The target is small ribosomal subunit protein bS20c from Rhodophyta.

Target sequence: MSKNLSATKRTQISIRNRFRNRIYKSTIKTLTKKYLASLHNSNYDHALSNLAILYSKIDKAIKRGVIHKNNGSRKKSSLARAMKNALQ

Starting antibody Fv, numbered sequentially along each chain: VH: QVQLQQPGAELVRPGASVKLSCKASGYTSTAYEDNWFKQRPDQGLEWIGRIIDIFGFTHYNQKFKDKAILTVDRSSSTAYMQLSSLTSEDSAVYYCTRADVLNVDSLGLDYWGQGTSVTVSS VL: DVVMTQTPLSLPVSLGDQASISCRSSQTLLDSDGIYVLHWYLQKPGQSPKLLIYKASNRASGVPDRFSGSGSGTDFTLKISRVEAEDLGVYFCSQTLNFRYTFGGGTKLEIK

Folding the sequences together gives this model.
Amino acid sequence: MSKNLSATKRTQISIRNRFRNRIYKSTIKTLTKKYLASLHNSNYDHALSNLAILYSKIDKAIKRGVIHKNNGSRKKSSLARAMKNALQ
Amino acid sequence: QVQLQQPGAELVRPGASVKLSCKASGYTSTAYEDNWFKQRPDQGLEWIGRIIDIFGFTHYNQKFKDKAILTVDRSSSTAYMQLSSLTSEDSAVYYCTRADVLNVDSLGLDYWGQGTSVTVSS
Amino acid sequence: DVVMTQTPLSLPVSLGDQASISCRSSQTLLDSDGIYVLHWYLQKPGQSPKLLIYKASNRASGVPDRFSGSGSGTDFTLKISRVEAEDLGVYFCSQTLNFRYTFGGGTKLEIK
């Protein structure tokens, strides 16, 4: 009884964590597309707003352990470089 | 209540450099953009450049890329513009601005400092 | 660079008059979203500029409805329906196409 309840709780926690991680990653993927589309269309005010939201989501994903800190930092740098290159 | 504090005046000699400050108070967002402008009576307003500290990003008007360097000290909430190799043509009022990058209608110009009058004379 | 040309340079008025200020650009200010990125500022004596109208026709927060902006393409107009003493100063148009600013030379609104 107690052992089965403990195993069921671990399984529910594992499912919840995978689902939350998928939401974070899907959100970052969607925002990345929106940001890059704004750059492609030269909508720089919208691109900056999208980039700020995207940075916030990446930072939250790092804090939650969804994305490793080094991977998150590289992604942020790459996204900022895309803006810099678009303005040349 | 957001305020951008700039020194009122700077008197400098030709060939020198000056570092103008713009201290923000009452601003809590970390996603901000600072712009700098030059105003002379005969030439109106000119955009010098922008800095967006959280992105490590600067963008200069080509006319000023060898004249101005923009930085931010995040710990003191102070934006800086260094002007080098000063001549009489650099005598002007210099404004800083700050805006929330999330507000697409702000155009980077939500709040203005009162300006620093720079006088370059021998 | 996009050149902005304002007329008139000086606009003397009596209080209560209607005022009209023109701004022309060297190229269309239509961005890729179909929005005109033309903006109007007022600089009162001894003060920094203050945004009045953004994206051709939108009033900024706290701007009275006696201010209106219109225009398209390369030709834009700021109108003040009834000039008040607080409206005196220099008006600038500006553009933000390609994430850069250029400004018109200004129009001084002053009492006759």
């Amino acid at each position: 009884m107690s052992k089965n309840l403990s195993a069921t709780k671990r399984t529910q926690i594992s499912i919840r964590n995978r689902f939350r991680n998928r939401i974070y990653k899907s959100t970052i993927k969607t925002l990345t597309k929106k940001y890059l589309a704004s750059l492609h269309n030269s909508n720089y005010d919208h691109a900056l707003s999208n980039l700020a939201i995207l940075y916030s989501k990446i930072d939250k994903a790092i804090k939650r352990g969804v994305i490793h800190k080094n991977n998150g930092s590289r992604k942020k740098s790459s996204l900022a470089r895309a803006m810099k290159n678009a303005l040349q | 209540q957001v305020q951008l504090q700039q020194p009122g005046a700077e008197l400098v000699r030709p060939g020198a450099s000056v570092k103008l400050s713009c201290k923000a108070s009452g601003y809590t967002s970390t996603a901000y953009e600072d712009n700098w402008f030059k105003q002379r009576p005969d030439q109106g307003l000119e955009w010098i450049g922008r800095i967006i500290d959280i992105f490590g990003f600067t963008h200069y008007n080509q006319k000023f890329k060898d004249k101005a360097i923009l930085t931010v000290d995040r710990s003191s909430s102070t934006a800086y513009m260094q002007l080098s190799s000063l001549t009489s043509e650099d005598s002007a009022v210099y404004y800083c601005t700050r805006a929330d990058v999330l507000n697409v209608d702000s155009l980077g110009l939500d709040y203005w400092g009162q300006g620093t009058s720079v006088t370059v004379s021998s | 660079d996009v050149v902005m040309t304002q007329t008139p340079l000086s606009l003397p008025v009596s209080l209560g008059d209607q005022a009209s200020i023109s701004c022309r650009s060297s190229q269309t200010l239509l961005d890729s979203d179909g929005i005109y990125v033309l903006h109007w500022y007022l600089q009162k004596p001894g003060q920094s500029p203050k945004l009045l109208i953004y994206k051709a026709s939108n009033r900024a927060s706290g701007v009275p409805d006696r201010f209106s902006g219109s225009g398209s393409g390369t030709d834009f107009t700021l109108k003040i329906s009834r000039v008040e003493a607080e409206d005196l100063g220099v008006y600038f148009c500006s553009q933000t196409l390609n994430f850069r600013y250029t400004f018109g030379g200004g129009t001084k609104l002053e009492i006759k």

All structures and effects on binding described here are computed estimates that no experiment has tested.

What happens with VH p.Glu33Met + VH p.Ile54Val + VH p.Gly108Ala + VL p.Val37Tyr? VH Glu33 grazes target Leu48 and VH Ile54 grazes target Tyr55, while the other two make no lasting contact.

Prediction: Computed binding goes down sharply, and the starting design remains the parent sequence. The variant cannot be placed reliably on the target, so contacts offer no explanation and no single edit can be blamed.

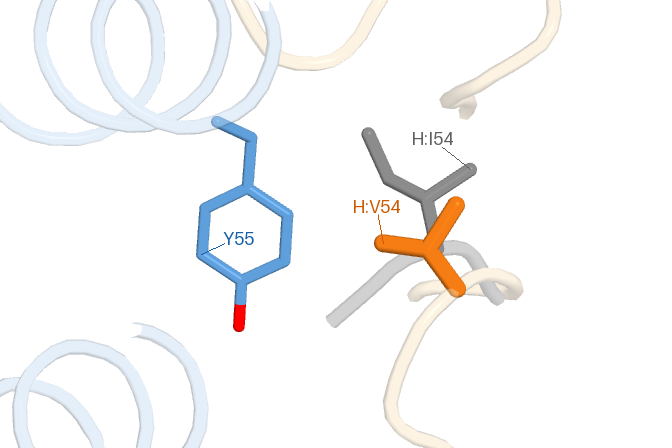
VH p.Ile54Val is overlaid on the starting pose near target Tyr55, with the old side chain gray, the new one orange and the target blue. In every panel, a dashed line is a polar contact in that particular model; the description keeps to bonds found in a majority of the models.

What does VH p.Val104Arg do? VH Val104, in CDR-H3, rests against target Asp45 and His46.

Prediction: Computed binding goes up, and this variant becomes the parent sequence. The arginine forms a salt bridge with target Asp45 and lies against target Leu48. Elsewhere, VL Asp33 gains a hydrogen bond to target His46, and VH Leu102 leaves target Ile53. The likely benefit is a positive charge that pairs with the aspartate, which valine cannot supply.

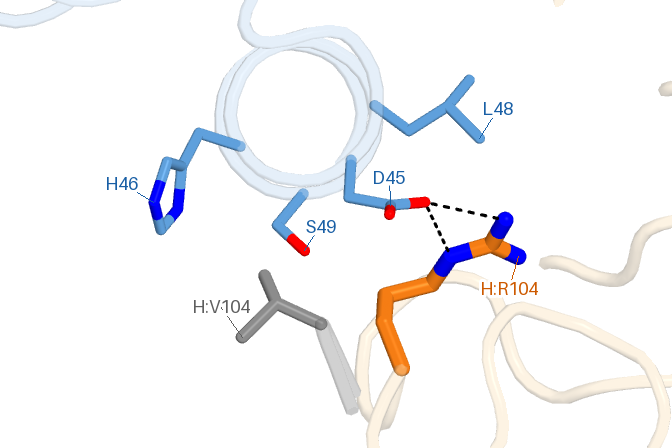
VH p.Val104Arg is shown with target Asp45, His46, Leu48 and Ser49.

How does VL p.Asp31Asn fare? VL Asp31, in CDR-L1, has no consistent contact with the target.

Prediction: Computed binding stays about level, and the edit is not kept. The asparagine also stays clear of the target, which probably explains why removing this charge matters little.

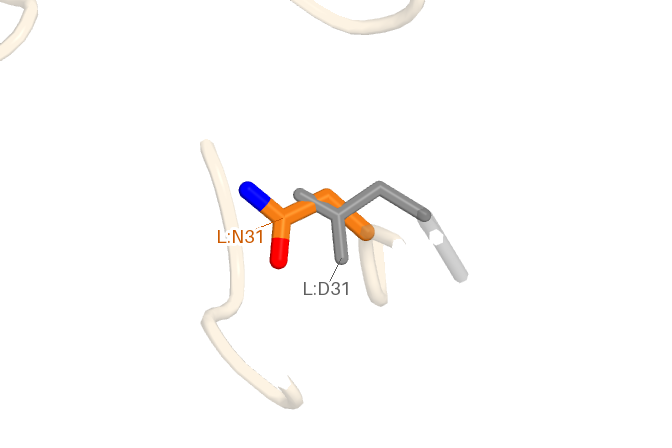
VL p.Asp31Asn is shown, with no target residue near enough to draw.

What follows from VH p.Phe55Gln + VH p.Gly56Thr? In CDR-H2, VH Phe55 nestles against target Leu48, Leu51, Ala52 and Tyr55, while VH Gly56 has no stable partner.

Prediction: Computed binding goes down, so the parent sequence stands. The glutamine hydrogen-bonds to target Tyr55 and Ser77 and meets target Ala80, while the threonine stays unengaged. VH Ile54 settles against target Ala52 and Tyr55. The new polar bonds seem a poor exchange for a ring covering a hydrophobic patch, although losing the flexible glycine may also count.

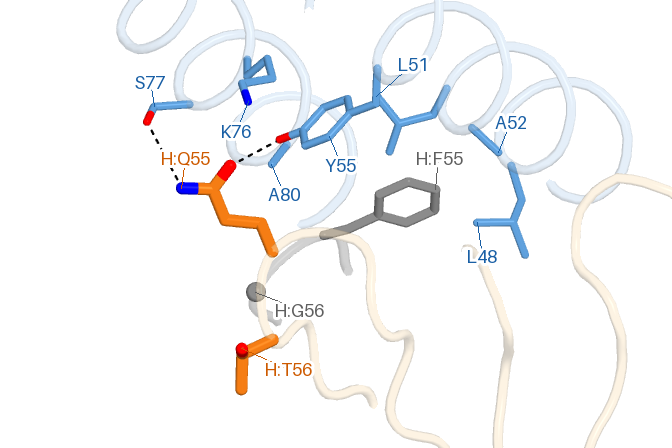
VH p.Phe55Gln + VH p.Gly56Thr appears near target Leu48, Tyr55, Ser77 and Ala80.

What about VH p.Ile54Val + VH p.Phe57Ile? VH Ile54 only brushes target Tyr55, and VH Phe57 spreads over target Met83, Lys84 and Leu87.

Prediction: This pair sends computed binding up, and both edits enter the parent sequence. The valine still skims target Tyr55, and the new isoleucine contacts just target Met83. Smaller side chains may fit more comfortably here, but the contacts do not explain the gain or show which edit supplies it.

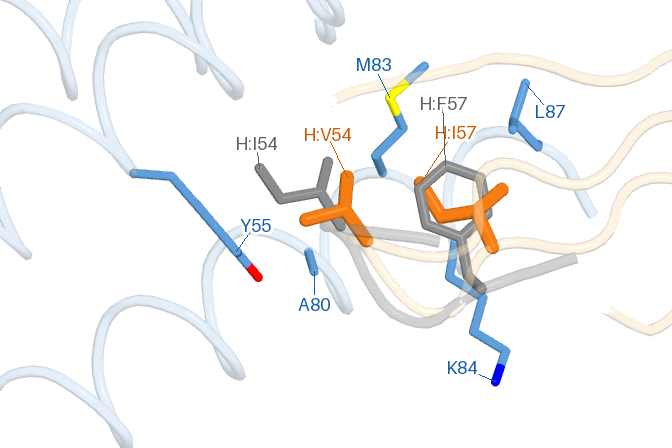
VH p.Ile54Val + VH p.Phe57Ile is drawn with target Tyr55, Met83, Lys84 and Leu87.

What is the effect of VH p.Arg104Ala + VL p.Phe99Leu? VH Arg104 pairs with target Asp45 and touches target Leu48. VL Phe99, in CDR-L3, meets target Tyr44, Leu48, Met83 and Leu87.

Prediction: Computed binding goes far down, and the variant is dropped. No dependable model of the complex emerges. Losing the salt bridge is a plausible cause, since alanine is short and uncharged, though the edits are not separated here.

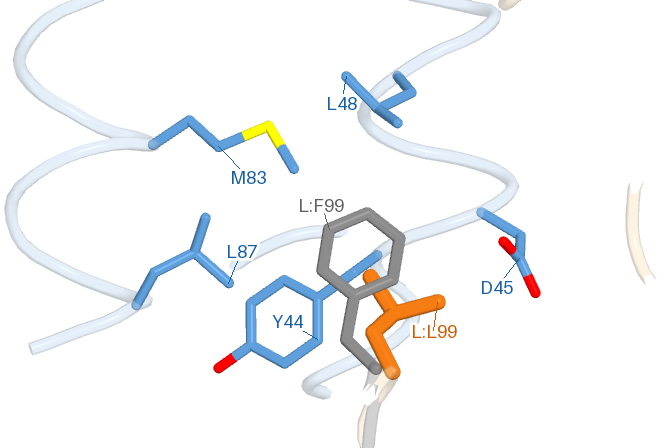
VL p.Phe99Leu is overlaid on the parent pose beside target Tyr44, Leu48, Met83 and Leu87.

Where does VH p.Ile52Phe + VH p.Phe55Met + VH p.Val101Ile + VL p.Asn98Val lead? VH Ile52 and VH Val101 touch target Leu48, VH Phe55 covers target Leu48, Leu51, Ala52 and Tyr55, and VL Asn98 has no regular partner.

Prediction: Computed binding goes down steeply, and nothing is carried forward. The methionine retains only target Leu51 and Tyr55. VH Phe52 and VH Ile101 still reach target Leu48, the latter adding a backbone hydrogen bond to target Ser49, and VL Val98 stays free. VH Arg104 loses target Leu48, so disturbed packing around that leucine may be responsible.

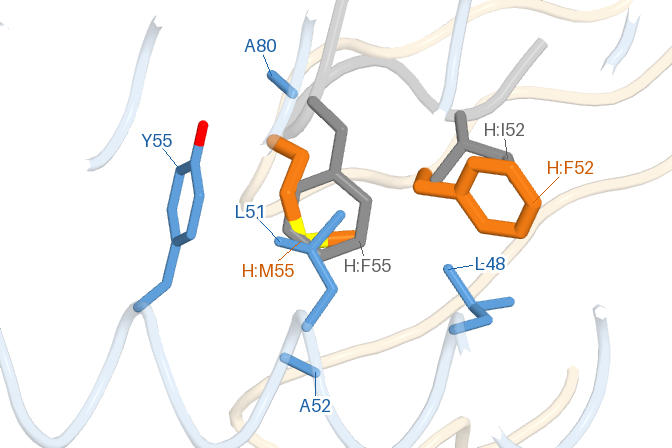
VH p.Ile52Phe + VH p.Phe55Met is shown with target Leu48, Leu51, Ala52 and Tyr55.

How does the design respond to VH p.Ile52Thr + VH p.Phe55His + VH p.Gly56Tyr + VL p.Phe99Leu? VH Ile52, VH Phe55 and VL Phe99 converge on target Leu48, with both rings also covering nearby hydrophobic residues. VH Gly56 just reaches target Lys84.

Prediction: With computed binding far down, the parent sequence is retained. The threonine keeps target Leu48, but the histidine shifts toward target Ser77 and Ala80, hydrogen-bonding to target Tyr55. VH Tyr56 finds no partner, and VL Leu99 touches only target Tyr44 and Asp45. Thinner hydrophobic coverage of target Leu48 is a likely cost.

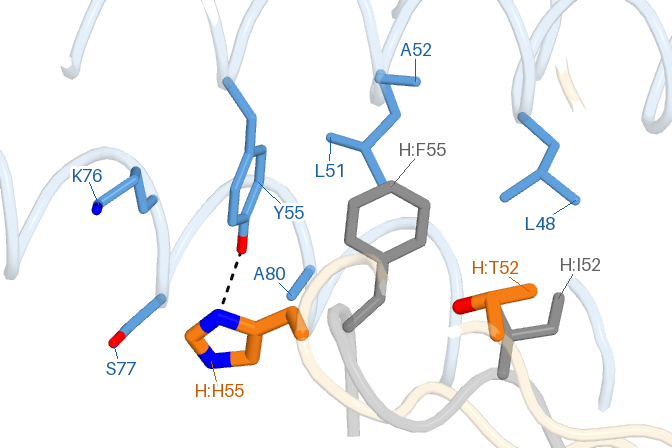
VH p.Ile52Thr + VH p.Phe55His appears with target Leu48, Tyr55, Ser77 and Ala80.

What comes of VH p.Glu33Phe + VH p.His59Met + VH p.Val101Met + VH p.Leu102Ser? VH Val101 and, faintly, VH Glu33 touch target Leu48. VH His59 rests on target Leu87, and VH Leu102 on target Ala52.

Prediction: Computed binding goes down heavily, and the edits are discarded. VH Phe33 and VH Met101 contact target Leu48 and VH Met59 keeps target Leu87, but the serine merely grazes target Ser49. VH Ile52 and VH Arg104 both lose target Leu48, suggesting that the bulkier newcomers displace existing contacts.

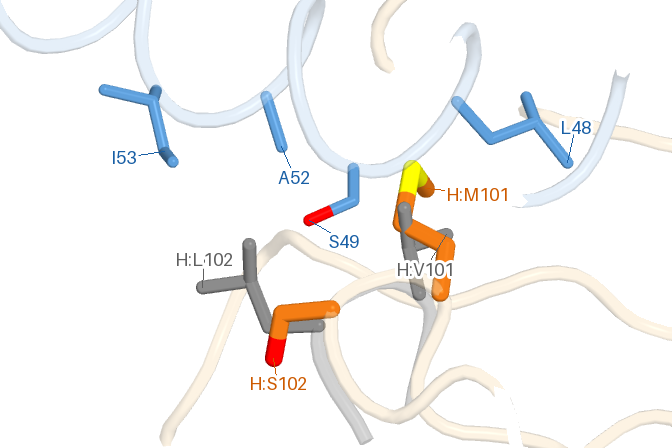
VH p.Val101Met + VH p.Leu102Ser is drawn with target Leu48, Ser49, Ala52 and Ile53.

What happens with VH p.Ala31Tyr + VH p.Val101Leu + VH p.Leu102Lys + VL p.Phe99Leu? VH Ala31, in CDR-H1, makes no lasting contact. VH Val101 touches target Leu48, VH Leu102 touches target Ala52, and VL Phe99 meets target Tyr44, Leu48, Met83 and Leu87.

Prediction: Computed binding goes up, and all four edits join the parent sequence. VH Tyr31 lies against target Tyr55 and Ser56 and hydrogen-bonds to target Asp59. VH Lys102 runs along target Ala52 and Ile53, with a hydrogen bond to target Ser56 and a backbone one to target Ser49. VH Leu101 meets target Ala52, VL Leu99 covers target Tyr44, Asp45 and Leu48, and VL Asn98 reaches target Tyr44. Broader coverage of this helix probably helps, though the credit belongs to the set.

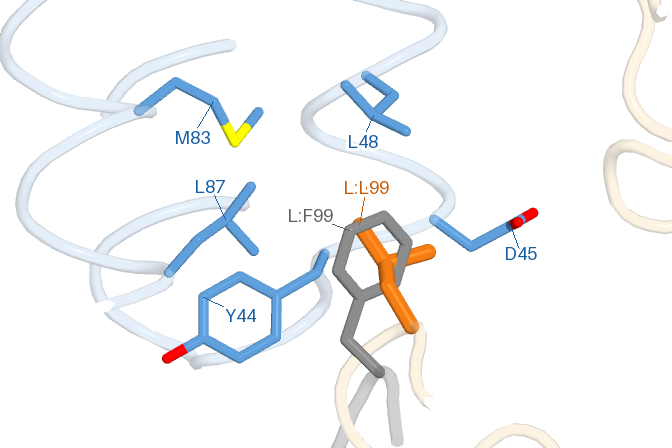
VL p.Phe99Leu is shown with target Tyr44, Asp45, Leu48, Met83 and Leu87.

What does VH p.Tyr31His do? VH Tyr31 contacts target Tyr55 and Ser56 and hydrogen-bonds to target Asp59.

Prediction: Computed binding hardly moves, and the tyrosine stays. The histidine trades those contacts for target Ala52, while VH Arg104 slips off target Leu48. The bond to target Asp59 therefore appears dispensable.

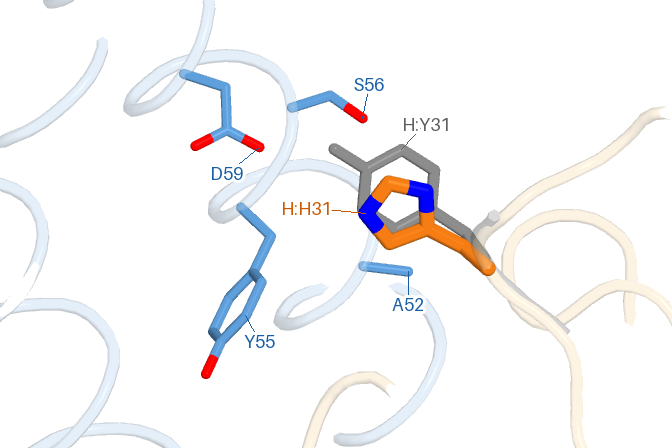
VH p.Tyr31His appears beside target Ala52, Tyr55, Ser56 and Asp59.

How does VH p.Ile57Pro + VH p.Lys102Leu fare? VH Ile57 now leans on target Met83 and Lys84. VH Lys102 bonds to target Ser49 and Ser56 while crossing target Ala52 and Ile53.

Prediction: The pair drives computed binding far down and is not adopted. The proline keeps only target Lys84, and the leucine preserves the packing but neither hydrogen bond. VH Leu107 gains target Asp45, while VH Arg104 loses packing against target Asp45 and Leu48. Lost polar bonds, proline's constraint on the backbone, or both could account for the fall.

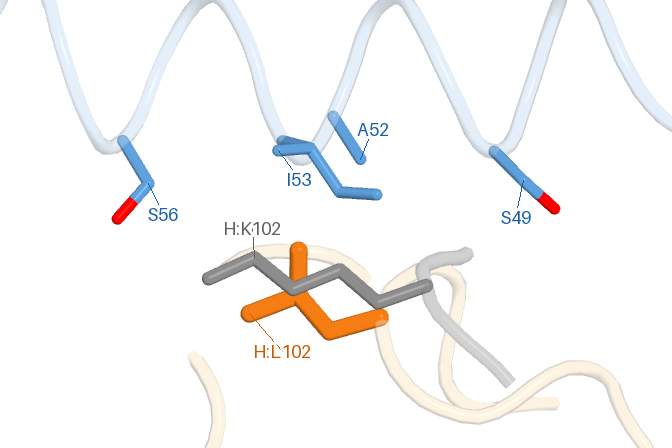
VH p.Lys102Leu is drawn with target Ser49, Ala52, Ile53 and Ser56.

What about VH p.Val54Thr + VH p.Phe55Pro + VH p.Lys102Ser + VL p.Asp33Trp? VH Val54 touches target Tyr55, VH Phe55 covers the patch around target Leu48, and VH Lys102 spans target Ser49 to Ser56. VL Asp33 hydrogen-bonds to target Asn43 and His46.

Prediction: Computed binding goes down sharply, leaving the parent sequence in place. The threonine keeps target Tyr55, and the tryptophan contacts both of the aspartate's partners. The proline reaches target Ala80 but gives up target Leu48 and Ala52, and the serine scarcely reaches target Ser49. Shortening two central side chains probably leaves too much of the helix uncovered.

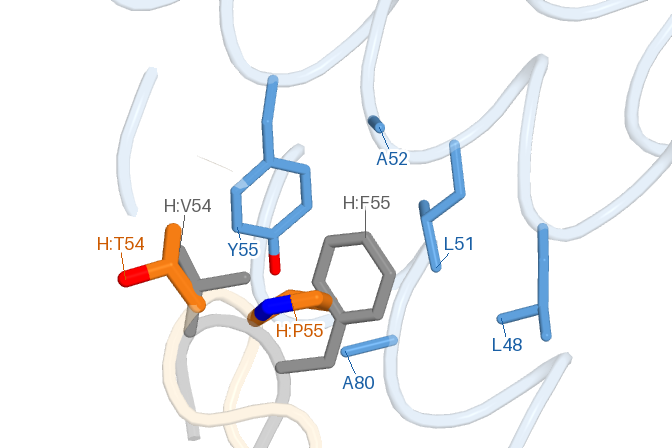
VH p.Val54Thr + VH p.Phe55Pro is shown with target Leu48, Leu51, Tyr55 and Ala80.

What follows from VL p.Asp33Glu + VL p.Asn98Leu? VL Asp33 bonds to target Asn43 and His46, and VL Asn98 rests on target Tyr44.

Prediction: There is little change in computed binding, and neither edit is kept. The glutamate preserves both hydrogen bonds and the leucine still meets target Tyr44, so the replacements seem to do much the same jobs.

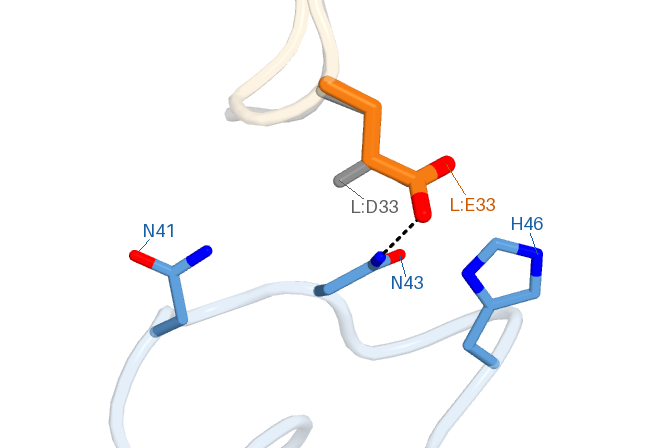
VL p.Asp33Glu appears with target Asn41, Asn43 and His46.

What is the effect of VL p.Ser32Pro? VL Ser32 lightly brushes target Asn41, Ser42 and Asn43.

Prediction: Computed binding holds roughly steady, and the serine remains. The proline settles against target Asn43, in a loop at the edge of the site, where extra packing apparently adds little.

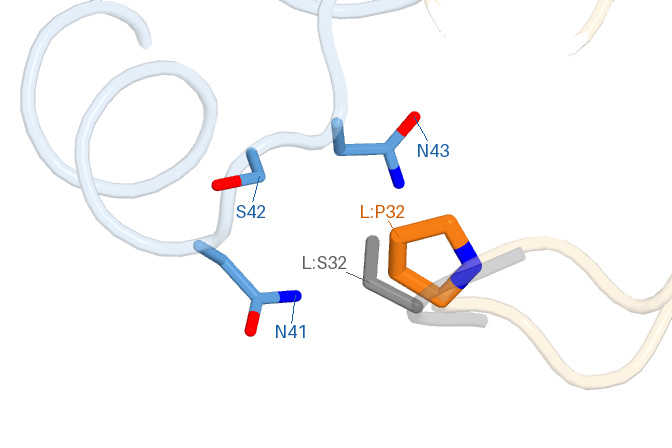
VL p.Ser32Pro is drawn with target Asn41, Ser42 and Asn43.

Where does VH p.Tyr31Leu + VH p.Leu101Tyr + VL p.Ser32Asp + VL p.Leu99Trp lead? VH Tyr31 engages target Tyr55, Ser56 and Asp59, and VH Leu101 touches target Ala52. VL Ser32 skims target Asn41 to Asn43, and VL Leu99 covers target Tyr44, Asp45 and Leu48.

Prediction: Computed binding goes a long way down, and the variant is set aside. VH Leu31 meets target Leu51, Ala52 and Tyr55, VH Tyr101 engages target Leu48 and Ser49, and VL Asp32 grazes target Asn41. The tryptophan adds target Leu87 and a hydrogen bond to target Asp45. However, VH Lys102 loses target Ser49 and Ala52, and VH Val54 loses target Tyr55, so the large rings may unsettle the surrounding fit.

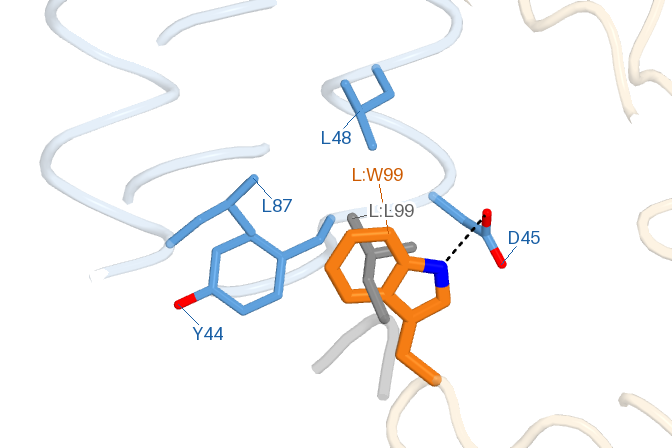
VL p.Leu99Trp is shown with target Tyr44, Asp45, Leu48 and Leu87.

What comes of VH p.Arg104Asp + VL p.Asp33Glu? VH Arg104 forms its salt bridge with target Asp45 and touches target Leu48 and Ser49. VL Asp33 bonds to target Asn43 and His46.

Prediction: Computed binding goes down, and the parent sequence stands. VH Asp104 disengages, VL Glu33 touches both partners but bonds only to target Asn43, and VH Lys102 loses its bond to target Ser49. Since the glutamate is tolerated in an earlier variant, the charge reversal near target Asp45 is the likelier cause.

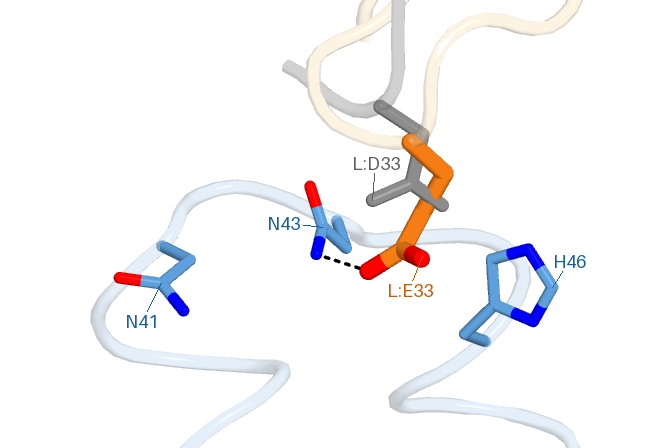
VL p.Asp33Glu is drawn beside target Asn41, Asn43 and His46.

The best design overall carries VH p.Ala31Tyr + VH p.Ile54Val + VH p.Phe57Ile + VH p.Val101Leu + VH p.Leu102Lys + VH p.Val104Arg + VL p.Phe99Leu. Its computed binding is far above that of the starting design, and its interface is modeled with confidence.

Final sequence: VH: QVQLQQPGAELVRPGASVKLSCKASGYTSTYYEDNWFKQRPDQGLEWIGRIIDVFGITHYNQKFKDKAILTVDRSSSTAYMQLSSLTSEDSAVYYCTRADLKNRDSLGLDYWGQGTSVTVSS VL: DVVMTQTPLSLPVSLGDQASISCRSSQTLLDSDGIYVLHWYLQKPGQSPKLLIYKASNRASGVPDRFSGSGSGTDFTLKISRVEAEDLGVYFCSQTLNLRYTFGGGTKLEIK

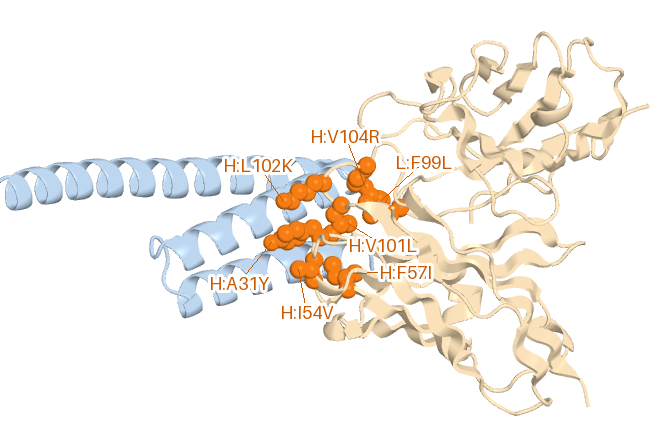
The whole final complex shows the target in pale blue, the binder in pale orange and the changed side chains as orange spheres.

What does this target want from a binder?

The predictions favor hydrophobic coverage of target Leu48, Leu51, Ala52 and Tyr55, with a positive charge facing target Asp45. VH Arg104 supplies that charge and is the only gain traced to a single edit. VH Phe55 covers the patch, supported by medium-sized aliphatic side chains at VH Ile52, VH Leu101 and VL Leu99. VH Lys102 appears to suit the helix by combining a long carbon chain with hydrogen bonds to target serines. VH Ile57 and VH His59 extend the interface to target Met83, Lys84 and Leu87.

The edges look more forgiving, accepting tyrosine or histidine at VH 31, serine or proline at VL 32, and either acidic residue at VL 33. The predictions disfavor variants that remove VH Arg104, replace VH Phe55, shrink VH 102 to serine, put proline in CDR-H2 or crowd target Leu48 with additional large rings, although each of these warnings rests on combined edits.